Engineer: The target is the Hypervirulence associated protein TUDOR domain-containing protein, possibly just one domain of it: MTDGEKSLKKGDKVTWRSHGEDVHGTVQQKITKRTEAAGRTVAASPDDPQYRVKSDKSGRDAVHKPGALRHD

The starting nanobody, numbered sequentially along the chain: EVQLQASGGGLVQPGGSLRLSCAASGITVSDYDMSWYRQAPGKQREVVATIFRSGRTEYQDSVEGRFTISRDMAKNTVYLQMNSLKPEDTAVYFCNAYDLFVDNREYWGQGTQVTVSS

This is the structural model for those sequences.
Amino acid sequence: MTDGEKSLKKGDKVTWRSHGEDVHGTVQQKITKRTEAAGRTVAASPDDPQYRVKSDKSGRDAVHKPGALRHD
Amino acid sequence: EVQLQASGGGLVQPGGSLRLSCAASGITVSDYDMSWYRQAPGKQREVVATIFRSGRTEYQDSVEGRFTISRDMAKNTVYLQMNSLKPEDTAVYFCNAYDLFVDNREYWGQGTQVTVSS
């Protein structure tokens, strides 16, 4: 199965867009359930996971769908 | 060992009230997103109410205004106050604890039956 095409794991280095800029960071965890993270409600599920990531420079958390994260 | 002990179910007439309790051991309820789920025969388990670690609450539309989730830190217990009960609320109710930060760890309690007779 191709589920692993977008599969990310803790420690993976990733890049995402924020305010028109690339932000570099590290995957912290996969989120598979509706919860609060990074100051907001995250509507995740096992079939629609999201990832908590941490900026390498600022140390701030963000949560993104796998399609918004580029593997470095 | 983590245990969630759900109690308070029973048989009640439409329009009646019940209070479910979920006594937790092995965890501190304020460190978890705590939820009540229910499952009626032949249906999928569905979330009814959640109290997040922040204290913010969310409810399924069909129960909002009738059900209230709360927690008592001193007793390490989560409650579901169910008012204005309807036959459609008949289900087995389960307590759930979810910890995002420990590998999405979930804990489930035993079910407690709620039956609303017409």

Analyst: Every structure and every effect on binding here is a computational prediction, not a measurement.

Engineer: If we swap in F101->L, in CDR3, does the binder hold onto the target any differently?

Analyst: Yes, it is predicted to lose hold. Leucine keeps the position hydrophobic but drops the aromatic ring. Neither the starting design nor this mutant docks convincingly, so there are no reliable contacts to explain the decline.

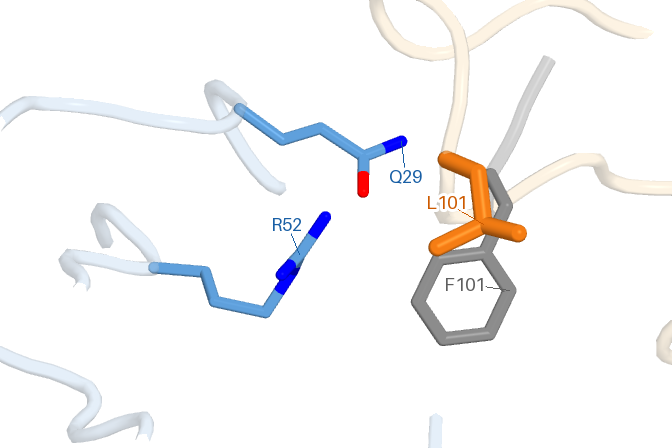
F101->L with target Q29 and R52; in close-ups the old side chain is gray, the new one orange and target residues blue. Only one of the repeated predictions is pictured each time, with dashes for its possible hydrogen bonds; the text counts only contacts that most of the models share.

Engineer: Is D33->K/E58->D/Y98->E, with a mutation in each CDR, worth synthesizing for tighter binding?

Analyst: No, it is expected to bind worse. It reverses a charge, shortens an acid and trades an aromatic ring for another acid, and its placement remains uncertain. The starting design stays the parent.

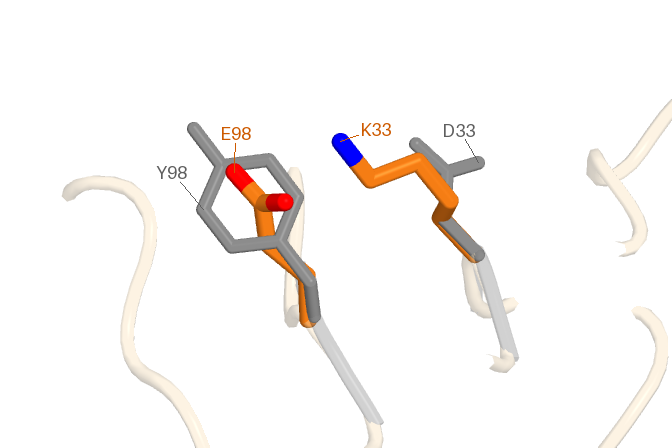
Y98->E and D33->K, with the parent laid onto the mutant's pose and no target residue close enough to draw.

Engineer: How does E58->G/L100->R/F101->P stack up against the parent?

Analyst: Behind it in predicted binding. Glycine loosens the CDR2 backbone, while arginine and proline bring charge and rigidity to a hydrophobic part of CDR3. No dependable binding mode emerges.

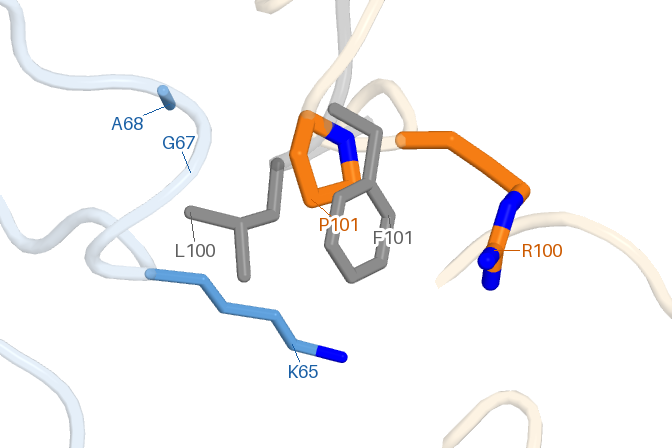
L100->R and F101->P with target K65, G67 and A68, the parent laid onto the mutant's pose.

Engineer: Does S54->N/E58->D/Y98->E change the binder's grip?

Analyst: Yes, the modelled grip weakens. CDR2 gets a larger polar group and a shorter acid, and CDR3 loses a ring. With the docking unresolved, I can't single out any of them.

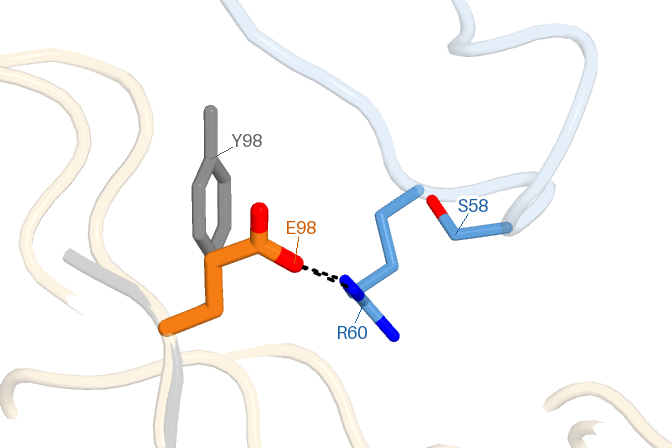
Y98->E with target S58 and R60, the parent laid onto the mutant's pose.

Engineer: Would D33->F/L100->A/N104->S be worth making?

Analyst: No, it is predicted to bind less well. An aromatic ring replaces an acid in CDR1 and two CDR3 side chains shrink, but the binder still finds no clear site.

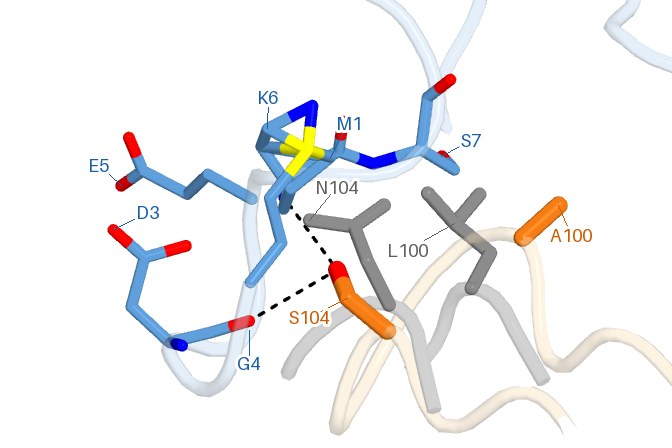
L100->A and N104->S with target M1, D3, G4, E5, K6 and S7, the parent laid onto the mutant's pose.

Engineer: Where does F52->W, in CDR2, stand against the parent?

Analyst: Behind it, by the prediction. Tryptophan offers a broader ring system for packing, yet the pose is too doubtful to say what it meets.

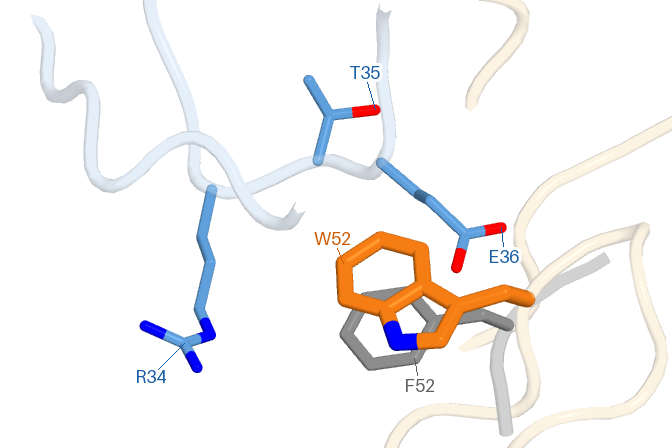
F52->W with target R34, T35 and E36.

Engineer: With N104->S alone, does the binder hold on any differently?

Analyst: Yes, its computed hold is weaker. Serine can still hydrogen bond from CDR3, with less reach than asparagine, but neither version has contacts I can trust.

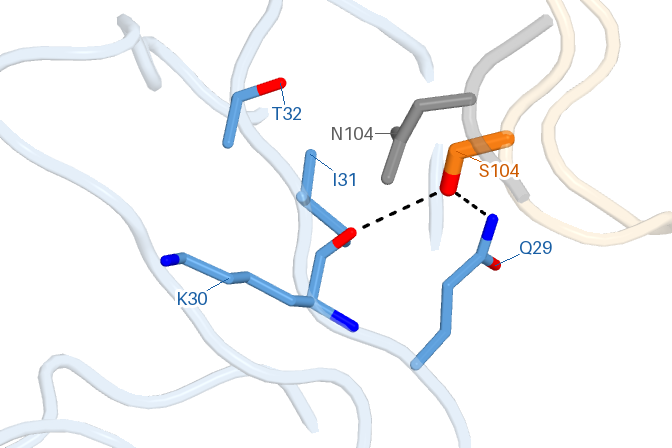
N104->S with target Q29, K30, I31 and T32.

Engineer: Is F101->V worth synthesizing?

Analyst: No, expect weaker binding. Like leucine, this smaller hydrophobic side chain leaves the docking unsettled, so the parent is still the starting design.

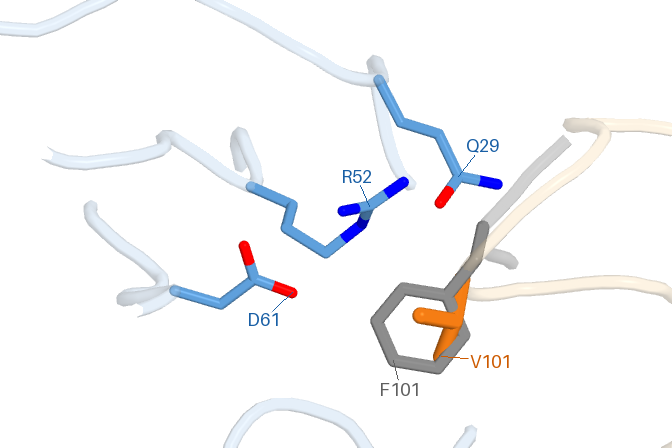
F101->V with target Q29, R52 and D61, the parent laid onto the mutant's pose.

Engineer: How does S35->T/L100->Y/F101->E compare with the parent?

Analyst: It is ahead in predicted binding and becomes the new parent. There is now a credible pose. In CDR3, Y100 lies against target Q29, I31, T35, A37 and R52, and E101 hydrogen bonds through its own backbone to target Q29. The binder's T35, in CDR1, makes no consistent contact. Tyrosine's broad ring and polar tip plausibly suit this mixed polar and hydrophobic patch, but the three mutations arrive together, so none earns the credit alone.

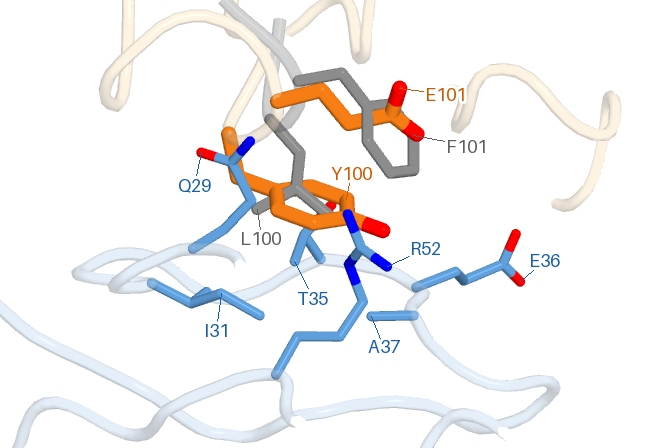
L100->Y and F101->E with target Q29, I31, T35, E36, A37 and R52.

Engineer: If we add R56->N/E101->G/N104->T, does the hold change?

Analyst: Yes, it is predicted to fall sharply. In the parent, R56 in CDR2 forms a salt bridge with target E36 and a hydrogen bond to target T41. The binder's N104 rests on target T32 and hydrogen bonds to it, as well as to the backbone of target K30 and T32. The mutant has no reliable pose. Losing arginine's charge, changing the reach at 104 or making the backbone more flexible at 101 could each contribute.

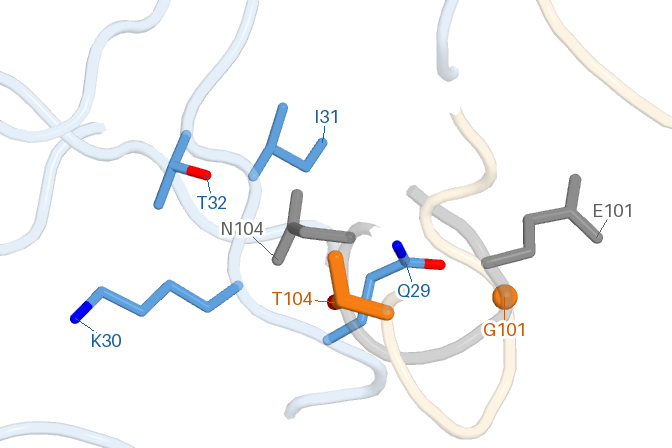
N104->T and E101->G with target Q29, K30, I31 and T32.

Engineer: Is S54->I/E101->H/N104->L a candidate for synthesis?

Analyst: No, its expected binding is far worse. The parent's S54 hydrogen bonds to target E36, and neither isoleucine there nor leucine at 104 has a side chain able to hydrogen bond. That may be why the pose becomes uncertain, though histidine at 101 could also matter.

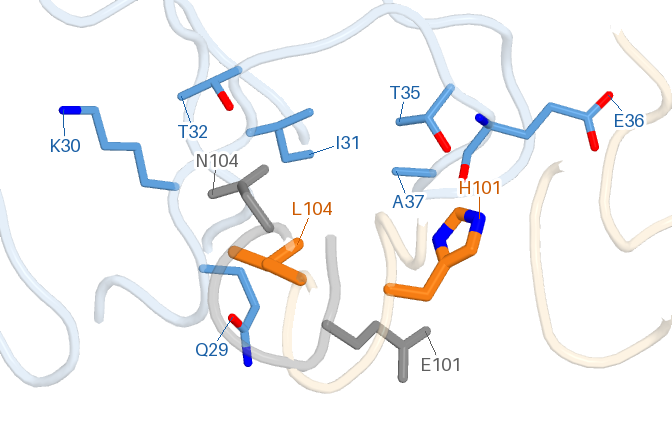
N104->L and E101->H with target Q29, K30, I31, T32, T35, E36 and A37, the mutant laid onto the parent's pose.

Engineer: How does D33->E/F52->Y/N104->D stack up?

Analyst: Far behind the parent in the prediction, with no convincing docking. The parent's D33 hydrogen bonds to target T35, and its F52 sits against target T35 and E36. The mutations look conservative, but glutamate is longer, tyrosine adds a hydroxyl, and aspartate lacks the amide that lets N104 donate hydrogen bonds. Any of these might spoil a close fit.

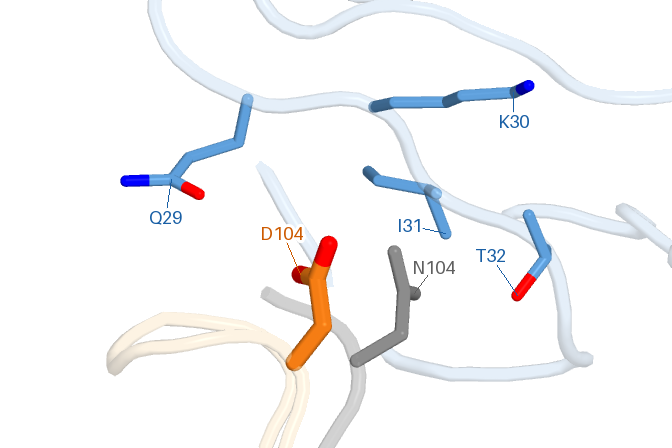
N104->D with target Q29, K30, I31 and T32, the mutant laid onto the parent's pose.

Engineer: Does S54->R make a difference to the grip?

Analyst: Yes, the modelled grip is much weaker. Serine's hydrogen bond to target E36 gives way to no dependable pose at all. Arginine might seem a natural partner for that acid, but the binder's R56 already pairs with it. I infer that position 54 suits a small hydroxyl better than a long, charged side chain.

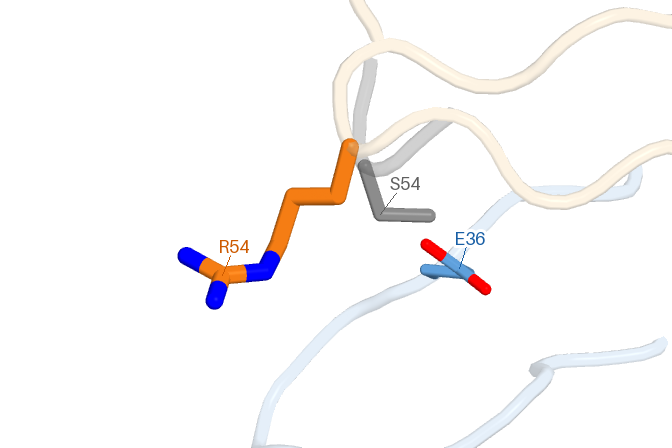
S54->R with target E36, the mutant laid onto the parent's pose.

Engineer: Is E101->L worth making for tighter binding?

Analyst: Yes, it is predicted to bind better, and it becomes the parent. The backbone hydrogen bond to target Q29 goes, and leucine only grazes target Q29 and R52. Elsewhere, the binder's E106 now lies against target K33. The gain may be indirect, perhaps through how CDR3 sits. Leucine fares worse than phenylalanine here in the starting design, but both the comparison and the surrounding sequence are different now.

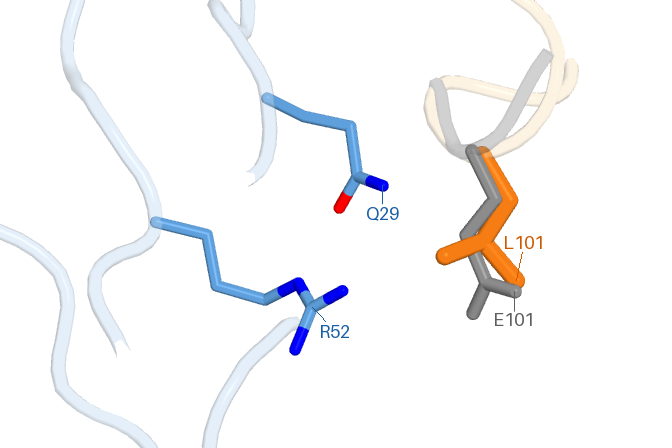
E101->L with target Q29 and R52.

Engineer: How does D99->N, in CDR3, measure up to that parent?

Analyst: Far ahead in computed binding, so it is carried forward. Neither residue at 99 makes lasting contact with the target, and the differences appear elsewhere. The binder's R53 gains a hydrogen bond to the backbone of target E36, and its Y98 settles against target T35. Meanwhile, Y98 and N104 lose hydrogen bonds to the backbone of target K33 and K30, respectively. Removing the charge may let the loop seat differently, but the contacts don't explain so large a gain.

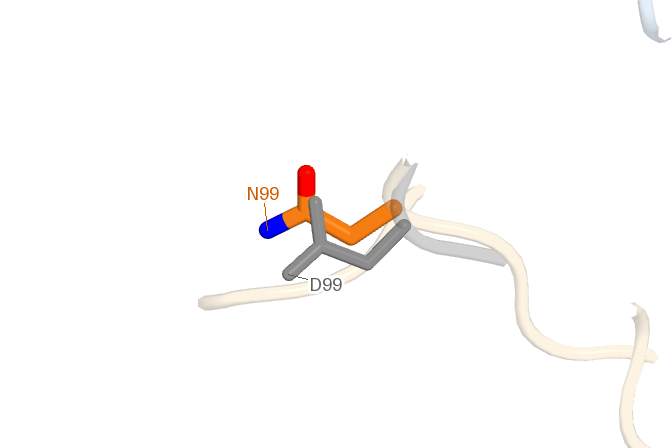
D99->N, with no target residue close enough to draw.

Engineer: If we swap in N104->F, does the binder hold on any differently?

Analyst: Yes, it is predicted to lose much of its hold. Asparagine hydrogen bonds to target T32 and nestles against it, whereas phenylalanine keeps no stable contact. The binder's E106 also stops packing against target K33. Its Y37 gains packing and its N96 a hydrogen bond with that lysine, and its R105 bonds to the backbone of target K30, but these apparently don't compensate. A compact amide seems to suit this spot, consistent with every mutant that replaces it falling behind.

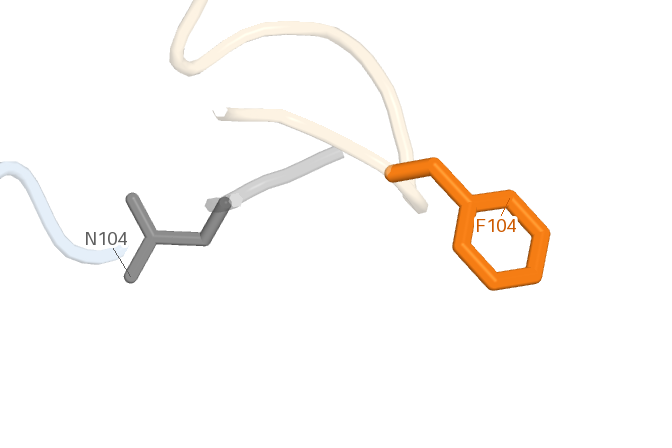
N104->F, with the parent laid onto the mutant's pose and no target residue close enough to draw.

Engineer: Which design comes out best overall?

Analyst: The one carrying S35->T/D99->N/L100->Y/F101->L. It has a confidently modelled interface and is predicted to bind far better than the start: EVQLQASGGGLVQPGGSLRLSCAASGITVSDYDMTWYRQAPGKQREVVATIFRSGRTEYQDSVEGRFTISRDMAKNTVYLQMNSLKPEDTAVYFCNAYNYLVDNREYWGQGTQVTVSS

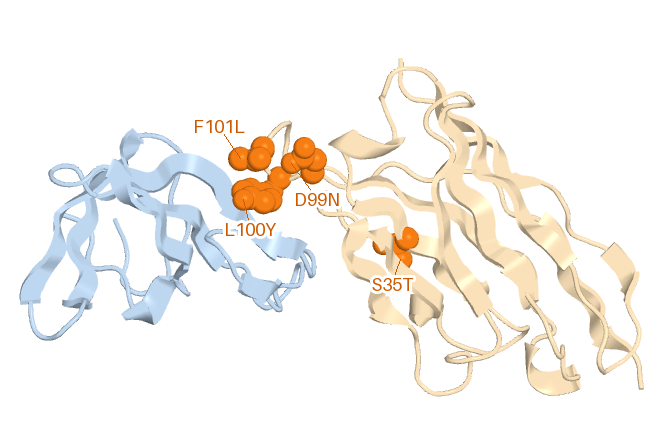
The whole final complex, with the target pale blue, the binder pale orange and side chains that differ from the start as orange spheres.

Engineer: So what does this target want from a binder?

Analyst: The predictions favor aromatic packing surrounded by well-placed polar groups, mainly along target Q29 to A37. The binder's Y100 covers target Q29, I31, T35 and A37. Its Y98 lies on target K33 and T35 and bonds to the backbone of T32, while its F52 meets target T35 and E36.

Around those rings, target E36 takes a hydrogen bond from the binder's small S54, a salt bridge from R56 and a backbone hydrogen bond from R53. The binder's R56 also reaches target T41. Binder acids E58 and E106 pair with target R34 and K33, respectively, and framework Y37 hydrogen bonds to that same lysine. The binder's D33 and N104 supply short polar partners for target T35 and T32.

At binder positions 99 and 101, which contribute little direct contact, the predictions prefer asparagine and leucine to acids. They most clearly disfavor arginine at 54 and phenylalanine at 104. Replacing D33, F52 or R56 also looks risky, though in the docked design those positions change only alongside others.